# Fitting an antibody Fv to an acidic helix on thioredoxin domain-containing protein 17

This site poses a mixed chemical problem. A glutamate-rich helix runs beside hydrophobic side chains and a few strands, so a binder has to cover greasy surface without leaving the neighbouring carboxylates short of partners. The target is thioredoxin domain-containing protein 17 from Cyclophyllidea, possibly a single domain of it. Nothing here is measured: the structures are predicted, and every outcome is inferred from them.

Target sequence: MPAKQIYVRSHKEIEEKLEEIFASNGGQKVILLLEGSTDMTGESWNKACQEVETLLEPLLNSASEKTVFLMAEVGNEEAWRDEANFFKKHAIYKLTAIPTLFSFTGPESVAKRLDGPACLDKDALTEFFK

Starting Fv: VH: QVQLQESGPGLVKPSETLSLTCTVSGGSINGLFELWTWIRQSPGKGLEWIGHIRVIGRTAYNPSLKSRLTISIDTSKTQFSLKLSSVTAADTAIYYCVRASYSASDTIWGQGTMVTVSS VL: DIQMTQSPSSLSASVGDRVTITCQASQDISNYLNWYQQKPGKAPKLLIYDATKLQTGVPSRFSGSGSGTDFTFTISSLQPEDIATYFCQHNIYGRMAFGGGTKVEIK

In silico complex, binder last:
């Protein structure tokens, strides 16, 4: 069965979902994608964010049901250019690029991350899901 | 097996709204990157991509149709829908719903439904 | 927007003939080009994806080649059941465009 896929709308929802998943003690692997928001064309304003979704799809389809995949948006291009962006300032995320992938081992514990261009490297991405 | 079935009126009067529903069976609408797509086929324009919606509610529309077009998704009913307003004879076509992804090999087509725009 | 120009629009050939259909994209689409077969009253059926890859269950007489902007679809030995309309299609970033189609008939 493929990975469970969940859209989260805000950083508060990310935190709530992480607490919920890890409280269940199901032995789940939790992966979070942070990417640029969709613009009026229906696609992310950031090209790399569009490309990473293509690469992720087969990995999510082949991942075990113990994998939970979360996706959240960091804002439109204007919001991303703001150095006060929540995800750039937050102690856990400290974003410098998008897309960025995180692997969590607890609600505030990150085991691995891939930043920006590394998310488009198919070998690095495959290894990240291991 | 995931299967898609289009439903809706086969005849729509000019200036009215064409409304179709695609019912998905044998699976769920829960993948974040699956593209729930409408495509139509007419003698004058052949196969034409109308647009798609993702489960998160994001849409992409053919620019030539965008001003008249709404695609919606209802995950609780495992359905997605098409509304095309102010129709004319040029909108007469077979309408297909399609589960697409960025990988073409995983694409699933519905059987298609004929919609005629006529007085 | 990427335009797909497919030719010819129709052709007639004898059983056993080699049939070739071409498709040209207005921009480089790498290998993101697919070929579909459509019979009357049916939805299109995928034959070739990513320019050259044969879909599961499709006979080996069907093949595709090309990359970039110029693509070719070939039926090595036309069979009676191959009477259909054939379409090229690109799919980059979730948007689709189709060629105008090629009707293939038997003489």
């Amino acid at each position: 069965m493929p990975a469970k896929q969940i859209y989260v709308r805000s950083h508060k929802e990310i935190e709530e979902k992480l607490e919920e998943i890890f409280a269940s003690n199901g032995g789940q692997k939790v992966i979070l994608l942070l990417e640029g928001s969709t613009d009026m064309t229906g696609e992310s304003w950031n090209k790399a964010c569009q490309e990473v979704e293509t690469l992720l799809e087969p990995l999510l389809n082949s991942a075990s049901e113990k994998t939970v995949f979360l996706m959240a948006e960091v804002g439109n291009e204007e919001a991303w250019r703001d150095e006060a962006n929540f995800f750039k300032k937050h102690a856990i995320y400290k974003l410098t690029a998008i897309p960025t992938l995180f692997s969590f081992t607890g609600p505030e514990s990150v085991a691995k991350r891939l930043d920006g261009p590394a998310c488009l490297d198919k070998d690095a991405l495959t290894e990240f899901f291991k | 097996q995931v299967q898609l079935q289009e439903s809706g009126p086969g005849l729509v009067k000019p200036s009215e709204t064409l409304s179709l529903t695609c019912t998905v069976s044998g699976g769920s609408i829960n993948g974040l990157f699956e593209l729930w797509t409408w495509i139509r086929q007419s003698p004058g324009k052949g196969l034409e991509w109308i647009g798609h919606i993702r489960v998160i509610g994001r849409t992409a529309y053919n620019p030539s149709l965008k001003s008249r077009l709404t695609i919606s998704i209802d995950t609780s009913k495992t359905q997605f829908s098409l509304k095309l307003s102010s129709v004319t004879a040029a909108d007469t076509a077979i309408y297909y719903c399609v589960r697409a992804s960025y990988s073409a090999s995983d694409t699933i087509w519905g059987q298609g439904t004929m919609v005629t725009v006529s007085s | 927007d990427i335009q797909m120009t497919q030719s010819p629009s129709s052709l007639s050939a004898s059983v056993g003939d080699r049939v070739t259909i071409t498709c040209q994209a207005s921009q480089d689409i790498s290998n993101y080009l697919n070929w579909y077969q459509q019979k009357p009253g049916k939805a299109p059926k995928l034959l070739i994806y990513d320019a050259t890859k044969l879909q599961t269950g499709v006979p080996s007489r069907f093949s595709g080649s090309g990359s970039g902007t110029d693509f070719t679809f070939t039926i090595s030995s036309l069979q009676p059941e191959d009477i259909a309309t054939y379409f090229c299609q690109h799919n980059i970033y979730g948007r689709m465009a189709f060629g105008g189609g090629t009707k293939v008939e038997i003489k």

Numbering is sequential along each chain, with no antibody scheme. Each candidate is made from the running best and compared with it.

At the outset, heavy-chain L32 and F33 cover the target's nonpolar patch around F69, while heavy-chain R54 and R58 pair with target E53 and E73. CDR-H3 meets the helix at target E53, T54 and E57, and light-chain CDR-L3 reaches target E43 and E51.

## CDR-H1 and the nonpolar patch

The first candidate is heavy-chain G31S/L32F/S101D, and predicted binding is sharply reduced. No reliable pose emerges. L32 had hydrogen-bonded through its backbone to target Q5 and rested against Q5, I6, Y7 and F69, where phenylalanine may fit poorly. Aspartate also puts a negative charge where S101 hydrogen-bonded to target E57. G31 only grazed the target, but none of the swaps is tested alone.

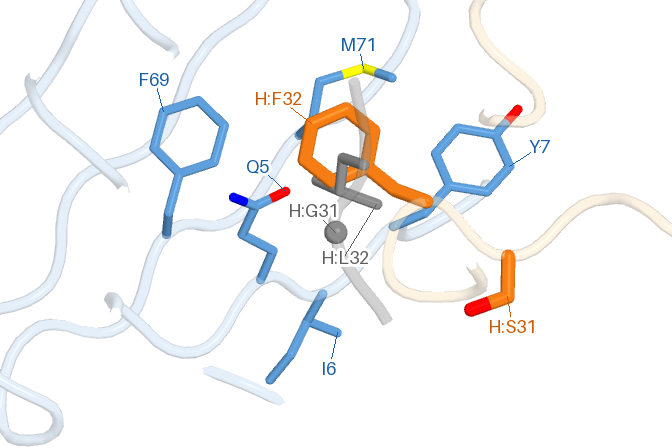
Heavy-chain L32F and G31S near target Q5, Y7 and F69, with old side chains gray, new ones orange and target residues blue. Dashes in these pictures mark polar contacts in a single prediction; the description keeps to bonds found in a majority of the models.

With heavy-chain F33H/R58Y, the predicted effect is strongly negative, and the model cannot place the Fv with confidence. F33 lay against target E53, L56, E57, L60, F69 and M71, a largely hydrophobic setting that probably suits the more polar histidine less well. Tyrosine, meanwhile, cannot reproduce the salt bridge from R58 to target E73.

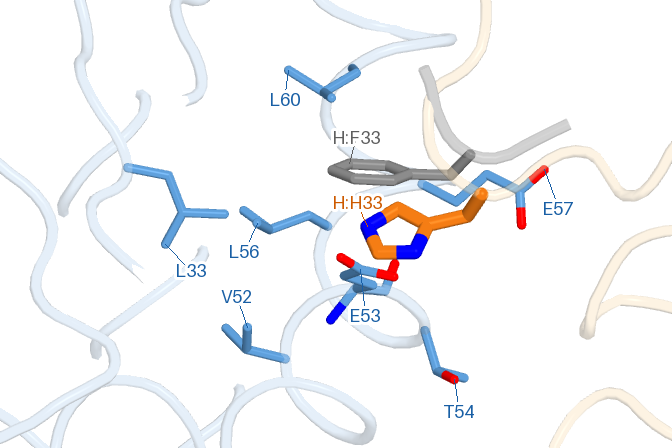
Heavy-chain F33H, laid onto the earlier pose, with target E53, L56, E57 and L60.

Next comes heavy-chain N30R/L32G/Y102I, for which the modelled interface deteriorates badly, leaving no dependable pose. Glycine removes the leucine's packing surface altogether, and isoleucine lacks the hydroxyl that Y102 offered target E53. N30 only brushed target Q5, so its part is harder to judge.

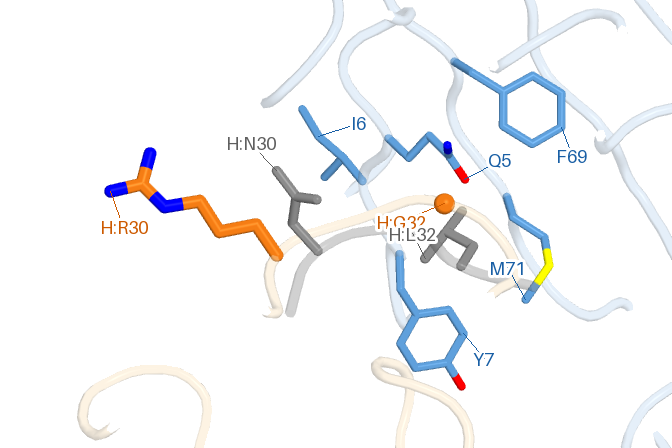
Heavy-chain L32G and N30R, laid onto the earlier pose, near target Q5, Y7 and F69.

## The helix face and the surrounding loops

Heavy-chain E34Y/Y102G improves the modelled interface and becomes the running best. E34 had no steady contact, whereas Y34 lies against target E57 and hydrogen-bonds to N61. G102 gives up the tyrosine's hydrogen bonds and packing, only skimming target T54 and E57. Heavy-chain F33 also loses touch with target E57, and heavy-chain I56 with M71. The gain could come from the new Y34 contacts, from less bulk against the helix, or both.

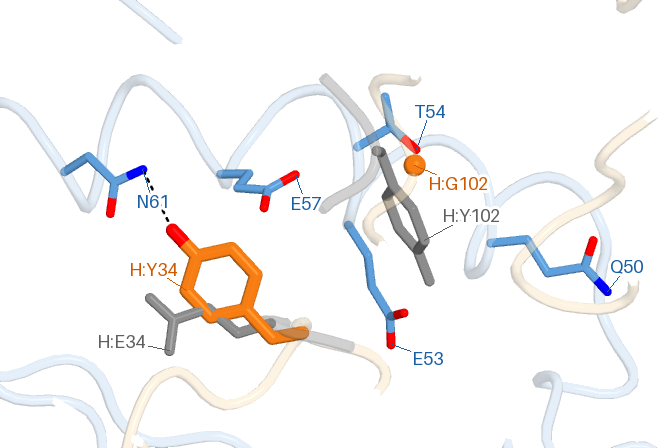
Heavy-chain Y102G and E34Y beside target E53, T54, E57 and N61.

Pairing heavy-chain F33L with light-chain Y93G has a large negative predicted effect. The pose becomes uncertain. Leucine keeps the hydrophobicity of F33 but may not span target L56, L60 and F69 as the ring does. Glycine also removes the Y93 ring, which in the running best leans on target E43 and Q50.

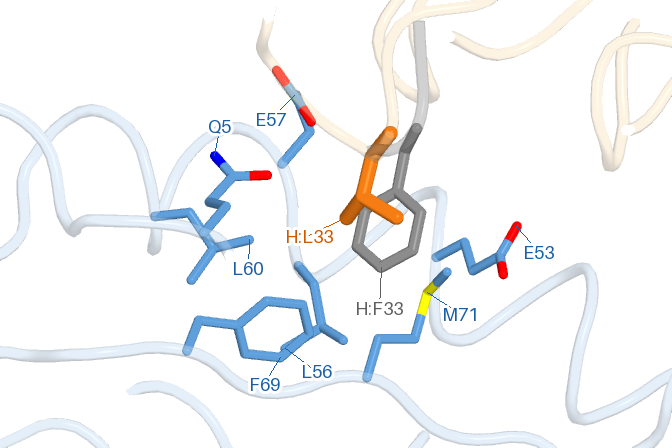
Heavy-chain F33L among target L56, L60, F69 and M71.

For heavy-chain L32A with light-chain I92V, predicted binding is much reduced, with no trustworthy pose. I92 scarcely reached target E43, and valine is a modest change. The likelier cause is alanine, which is too short to cover target I6, Y7 and F69 as leucine did.

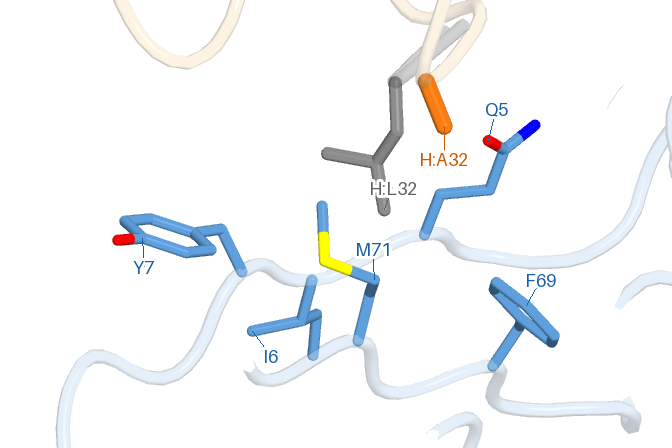
Heavy-chain L32A, laid onto the earlier pose, facing target I6, Y7 and F69.

The modelled interface deteriorates with heavy-chain S101Y and light-chain R95K. Y101 rests on target T54 and E57 and hydrogen-bonds to the E53 backbone, but the serine's bond to E57 is gone. K95 bonds to target T41 and touches E43 without keeping the arginine's salt bridge. Heavy-chain Y34 also lets go of target N61. The added packing apparently does not repay these polar losses.

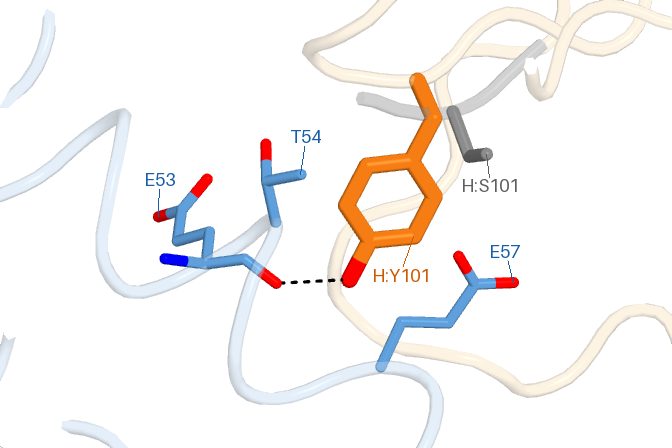
Heavy-chain S101Y next to target E53, T54 and E57.

Heavy-chain R54L/S101N with light-chain I92Y also has a negative predicted effect. Leucine forfeits the salt bridge to target E53, N101 touches target E57 without hydrogen-bonding, and Y92 finds no steady partner. Heavy-chain Y34 again loses target N61, and light-chain Y93 moves from target Q50 to K47. Heavy-chain D106 no longer sits close to target E57, but any relief of repulsion seems to be outweighed.

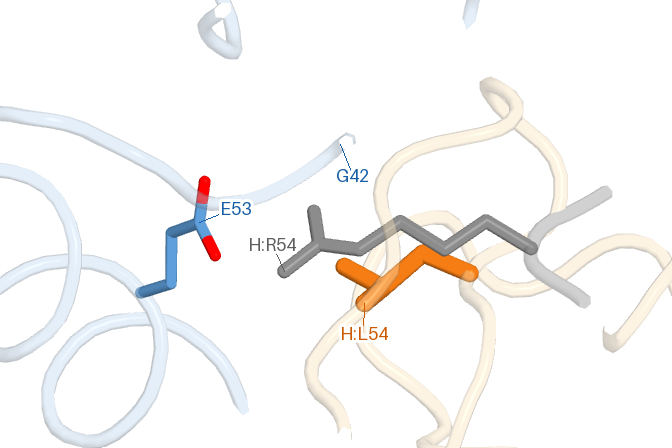
Heavy-chain R54L near target G42 and E53.

With heavy-chain L32S/G102N, the modelled interface deteriorates severely and no convincing pose is found. Serine is small and polar where leucine covered the patch by target F69. Asparagine adds a side chain next to target T54 and E57, so either swap could contribute.

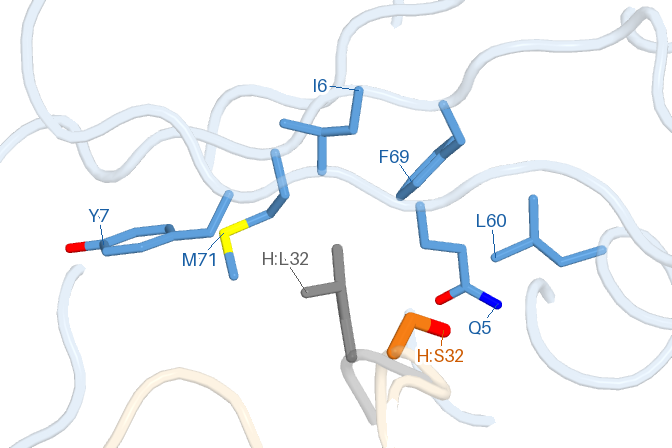
Heavy-chain L32S, laid onto the earlier pose, by target I6, Y7 and F69.

## CDR-H2 and CDR-H3 along the glutamates

Predicted binding is improved by heavy-chain R54Y/S103Q, which is carried forward. Y54 only grazes target E53, but heavy-chain R58 takes over the salt bridge, which may explain why losing R54 is tolerable here. Where S103 skimmed the helix, Q103 packs against target P58 and makes a backbone hydrogen bond to E57. Heavy-chain F33 trades target L56 for E57 and M71, and heavy-chain Y34 loosens from target E57 and N61.

In this running best, the heavy-chain G102 backbone also bonds to target E57, and light-chain Y32 bonds to target E51.

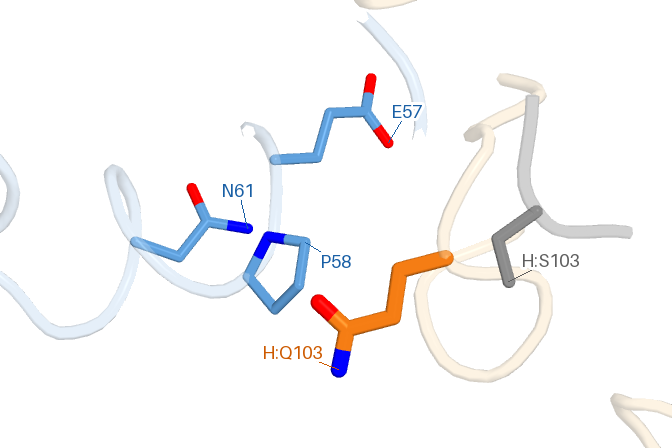
Heavy-chain S103Q beside target E57, P58 and N61.

Heavy-chain G31N/G102Y has a strongly negative predicted effect. N31 brushes target Q5, E57 and N61 without bonding. Y102 lies on target T54 but loses the backbone bond to E57. Although heavy-chain L32 gains target M71, light-chain Y32 loses its bond to target E51. The bulky ring may disturb how both chains sit on the helix.

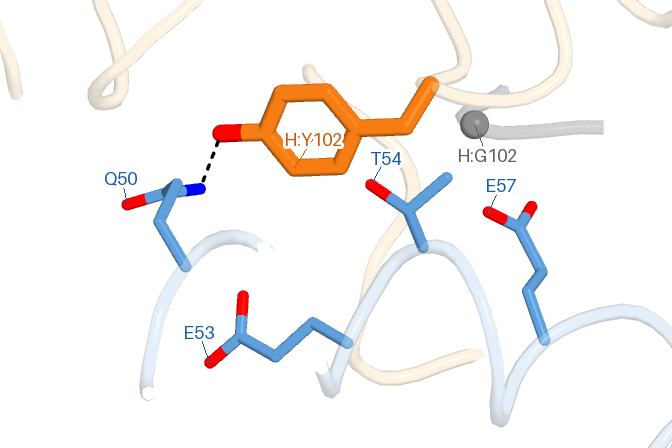
Heavy-chain G102Y with target Q50, E53, T54 and E57.

Combining heavy-chain G31S/G102Y with light-chain R95T leaves predicted binding greatly reduced. S31, like the glycine, hardly meets target Q5. Y102 packs against target E53 and T54 and hydrogen-bonds to E53, yet its backbone bond to E57 is missing, as is the bond from light-chain Y32 to target E51. The short T95 also drops the arginine's bond to the target T41 backbone.

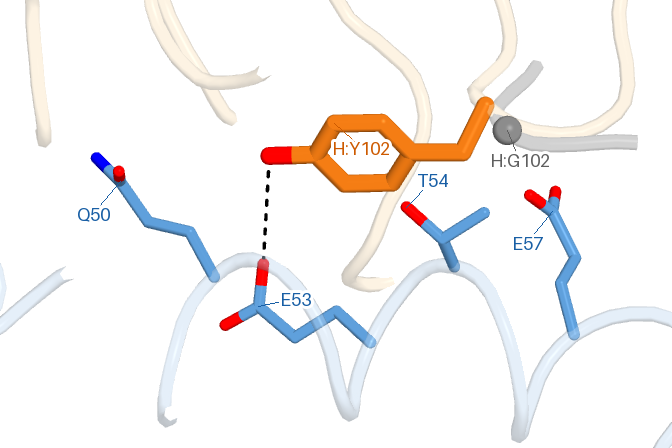
Heavy-chain G102Y facing target Q50, E53, T54 and E57.

The next candidate, heavy-chain G31N/G102Y/S105E, shows a steep deterioration of the modelled interface. Position 105 has no steady contact as either residue, and N31 and Y102 behave as they did without it. Heavy-chain L32 and Q103 gain packing on target M71 and E57, respectively, while light-chain Y32 and R95 lose their bonds to target E51 and T41. The recurring losses point to G102Y, although it never appears alone.

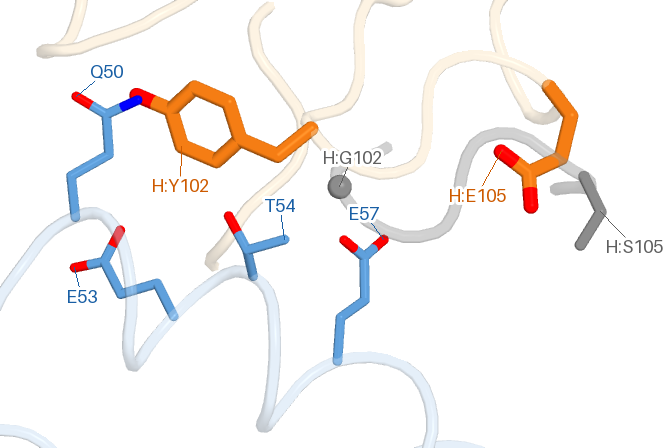
Heavy-chain G102Y and S105E, shown with target E53, T54 and E57.

For heavy-chain Y54R/Q103E with light-chain G94Y, the predicted effect is heavily negative. The pose shifts. R54 regains its salt bridge to target E53, and Y94, replacing a glycine with no steady contact, bonds to target E53 and the Q50 backbone. However, E103 loses the hold on target E57 and P58, plausibly through repulsion from E57. Heavy-chain R58 leaves target T38 and E53, and light-chain Y32 loses its bond to target E51.

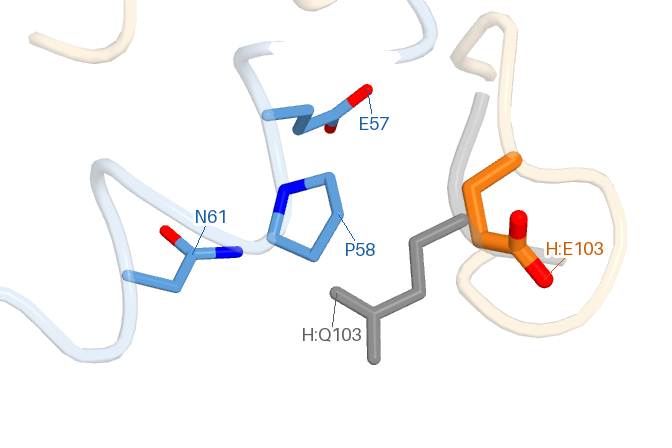
Heavy-chain Q103E near target E57, P58 and N61.

## The edges of the helix contact

With heavy-chain G31N/Y34E and light-chain M96W, the modelled interface improves, and this becomes the running best. N31 hydrogen-bonds to target N61 and the E57 backbone, where glycine merely grazed Q5. It made neither bond in the candidates carrying heavy-chain Y102 and Y34, so its value seems to depend on its neighbours. Heavy-chain Y54 gains a bond to target E53 and F33 regains target L56, while L32 loses target Y7.

The restored E34 replaces a loosely engaged tyrosine and packs against target E57, like charge beside like charge. Position 96 has no steady target contact before or after, so the contacts explain no benefit from W96.

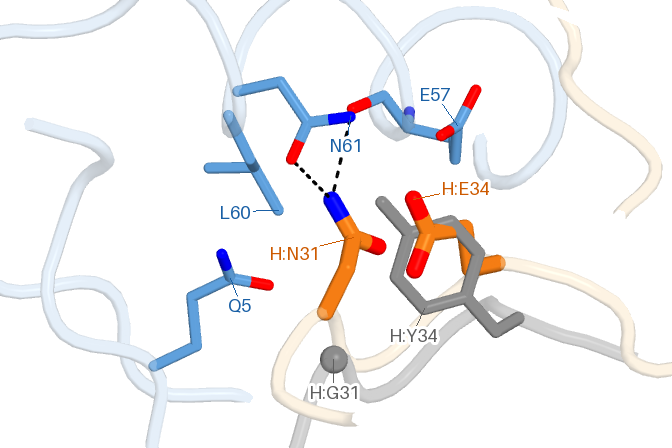
Heavy-chain G31N and Y34E with target Q5, E57, L60 and N61.

Heavy-chain I56L with light-chain Y32D/N91L reduces predicted binding drastically. L56 keeps the isoleucine's packing on target Y7, and position 91 has no steady contact either way. That leaves Y32D as the main suspect: it removes both the hydrogen bond and the packing on target E51, and offers that glutamate another negative charge.

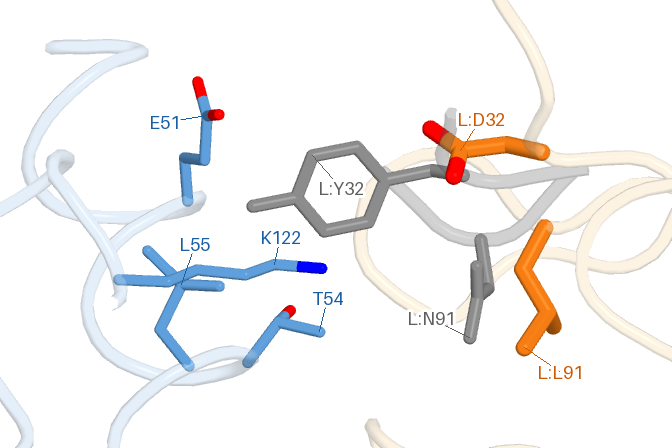
Light-chain Y32D and N91L near target E51, T54 and L55.

## What this target wants from a binder

The best design overall carries heavy-chain G31N/R54Y/Y102G/S103Q and light-chain M96W, with heavy-chain E34 back as it began. Its modelled interface is confident and greatly improved over the start.

Final Fv: VH: QVQLQESGPGLVKPSETLSLTCTVSGGSINNLFELWTWIRQSPGKGLEWIGHIYVIGRTAYNPSLKSRLTISIDTSKTQFSLKLSSVTAADTAIYYCVRASGQASDTIWGQGTMVTVSS VL: DIQMTQSPSSLSASVGDRVTITCQASQDISNYLNWYQQKPGKAPKLLIYDATKLQTGVPSRFSGSGSGTDFTFTISSLQPEDIATYFCQHNIYGRWAFGGGTKVEIK

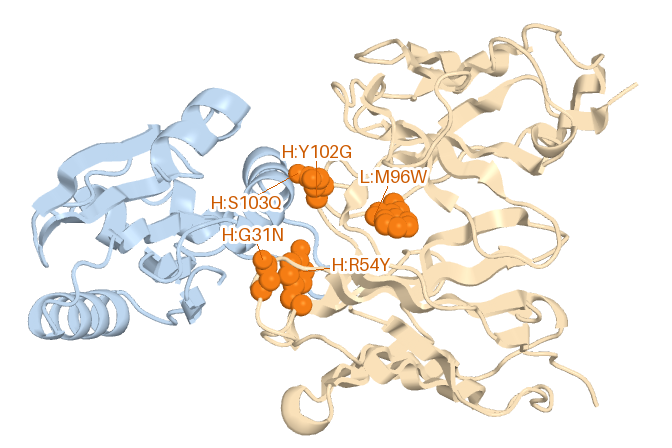
The whole final complex, with the target pale blue, the binder pale orange and side chains that differ from the start as orange spheres.

The predictions favor a hydrophobic anchor of heavy-chain L32 and F33 over target L56, L60, F69 and M71. Every candidate that changes either loses its reliable pose, though always with other swaps present.

Along the helix, they favor neutral hydrogen-bonding partners: heavy-chain N31 for target E57 and N61, heavy-chain S101 for E57, heavy-chain Y54 for E53, and light-chain Y32 for E51. Heavy-chain G102 lets the backbone meet target E57 without added bulk, while heavy-chain Q103 covers target P58. Arginines suit the surrounding carboxylates, with heavy-chain R58 pairing with target E35, E53 and E73, and light-chain R95 with target E43.

The predictions argue against bulk at heavy-chain 102 and against new acids at heavy-chain 101 and 103 or light-chain 32, although heavy-chain E34 shows that a nearby acid can be tolerated. They also disfavor gaining local contacts at the cost of the hydrogen bonds that both chains make to the helix.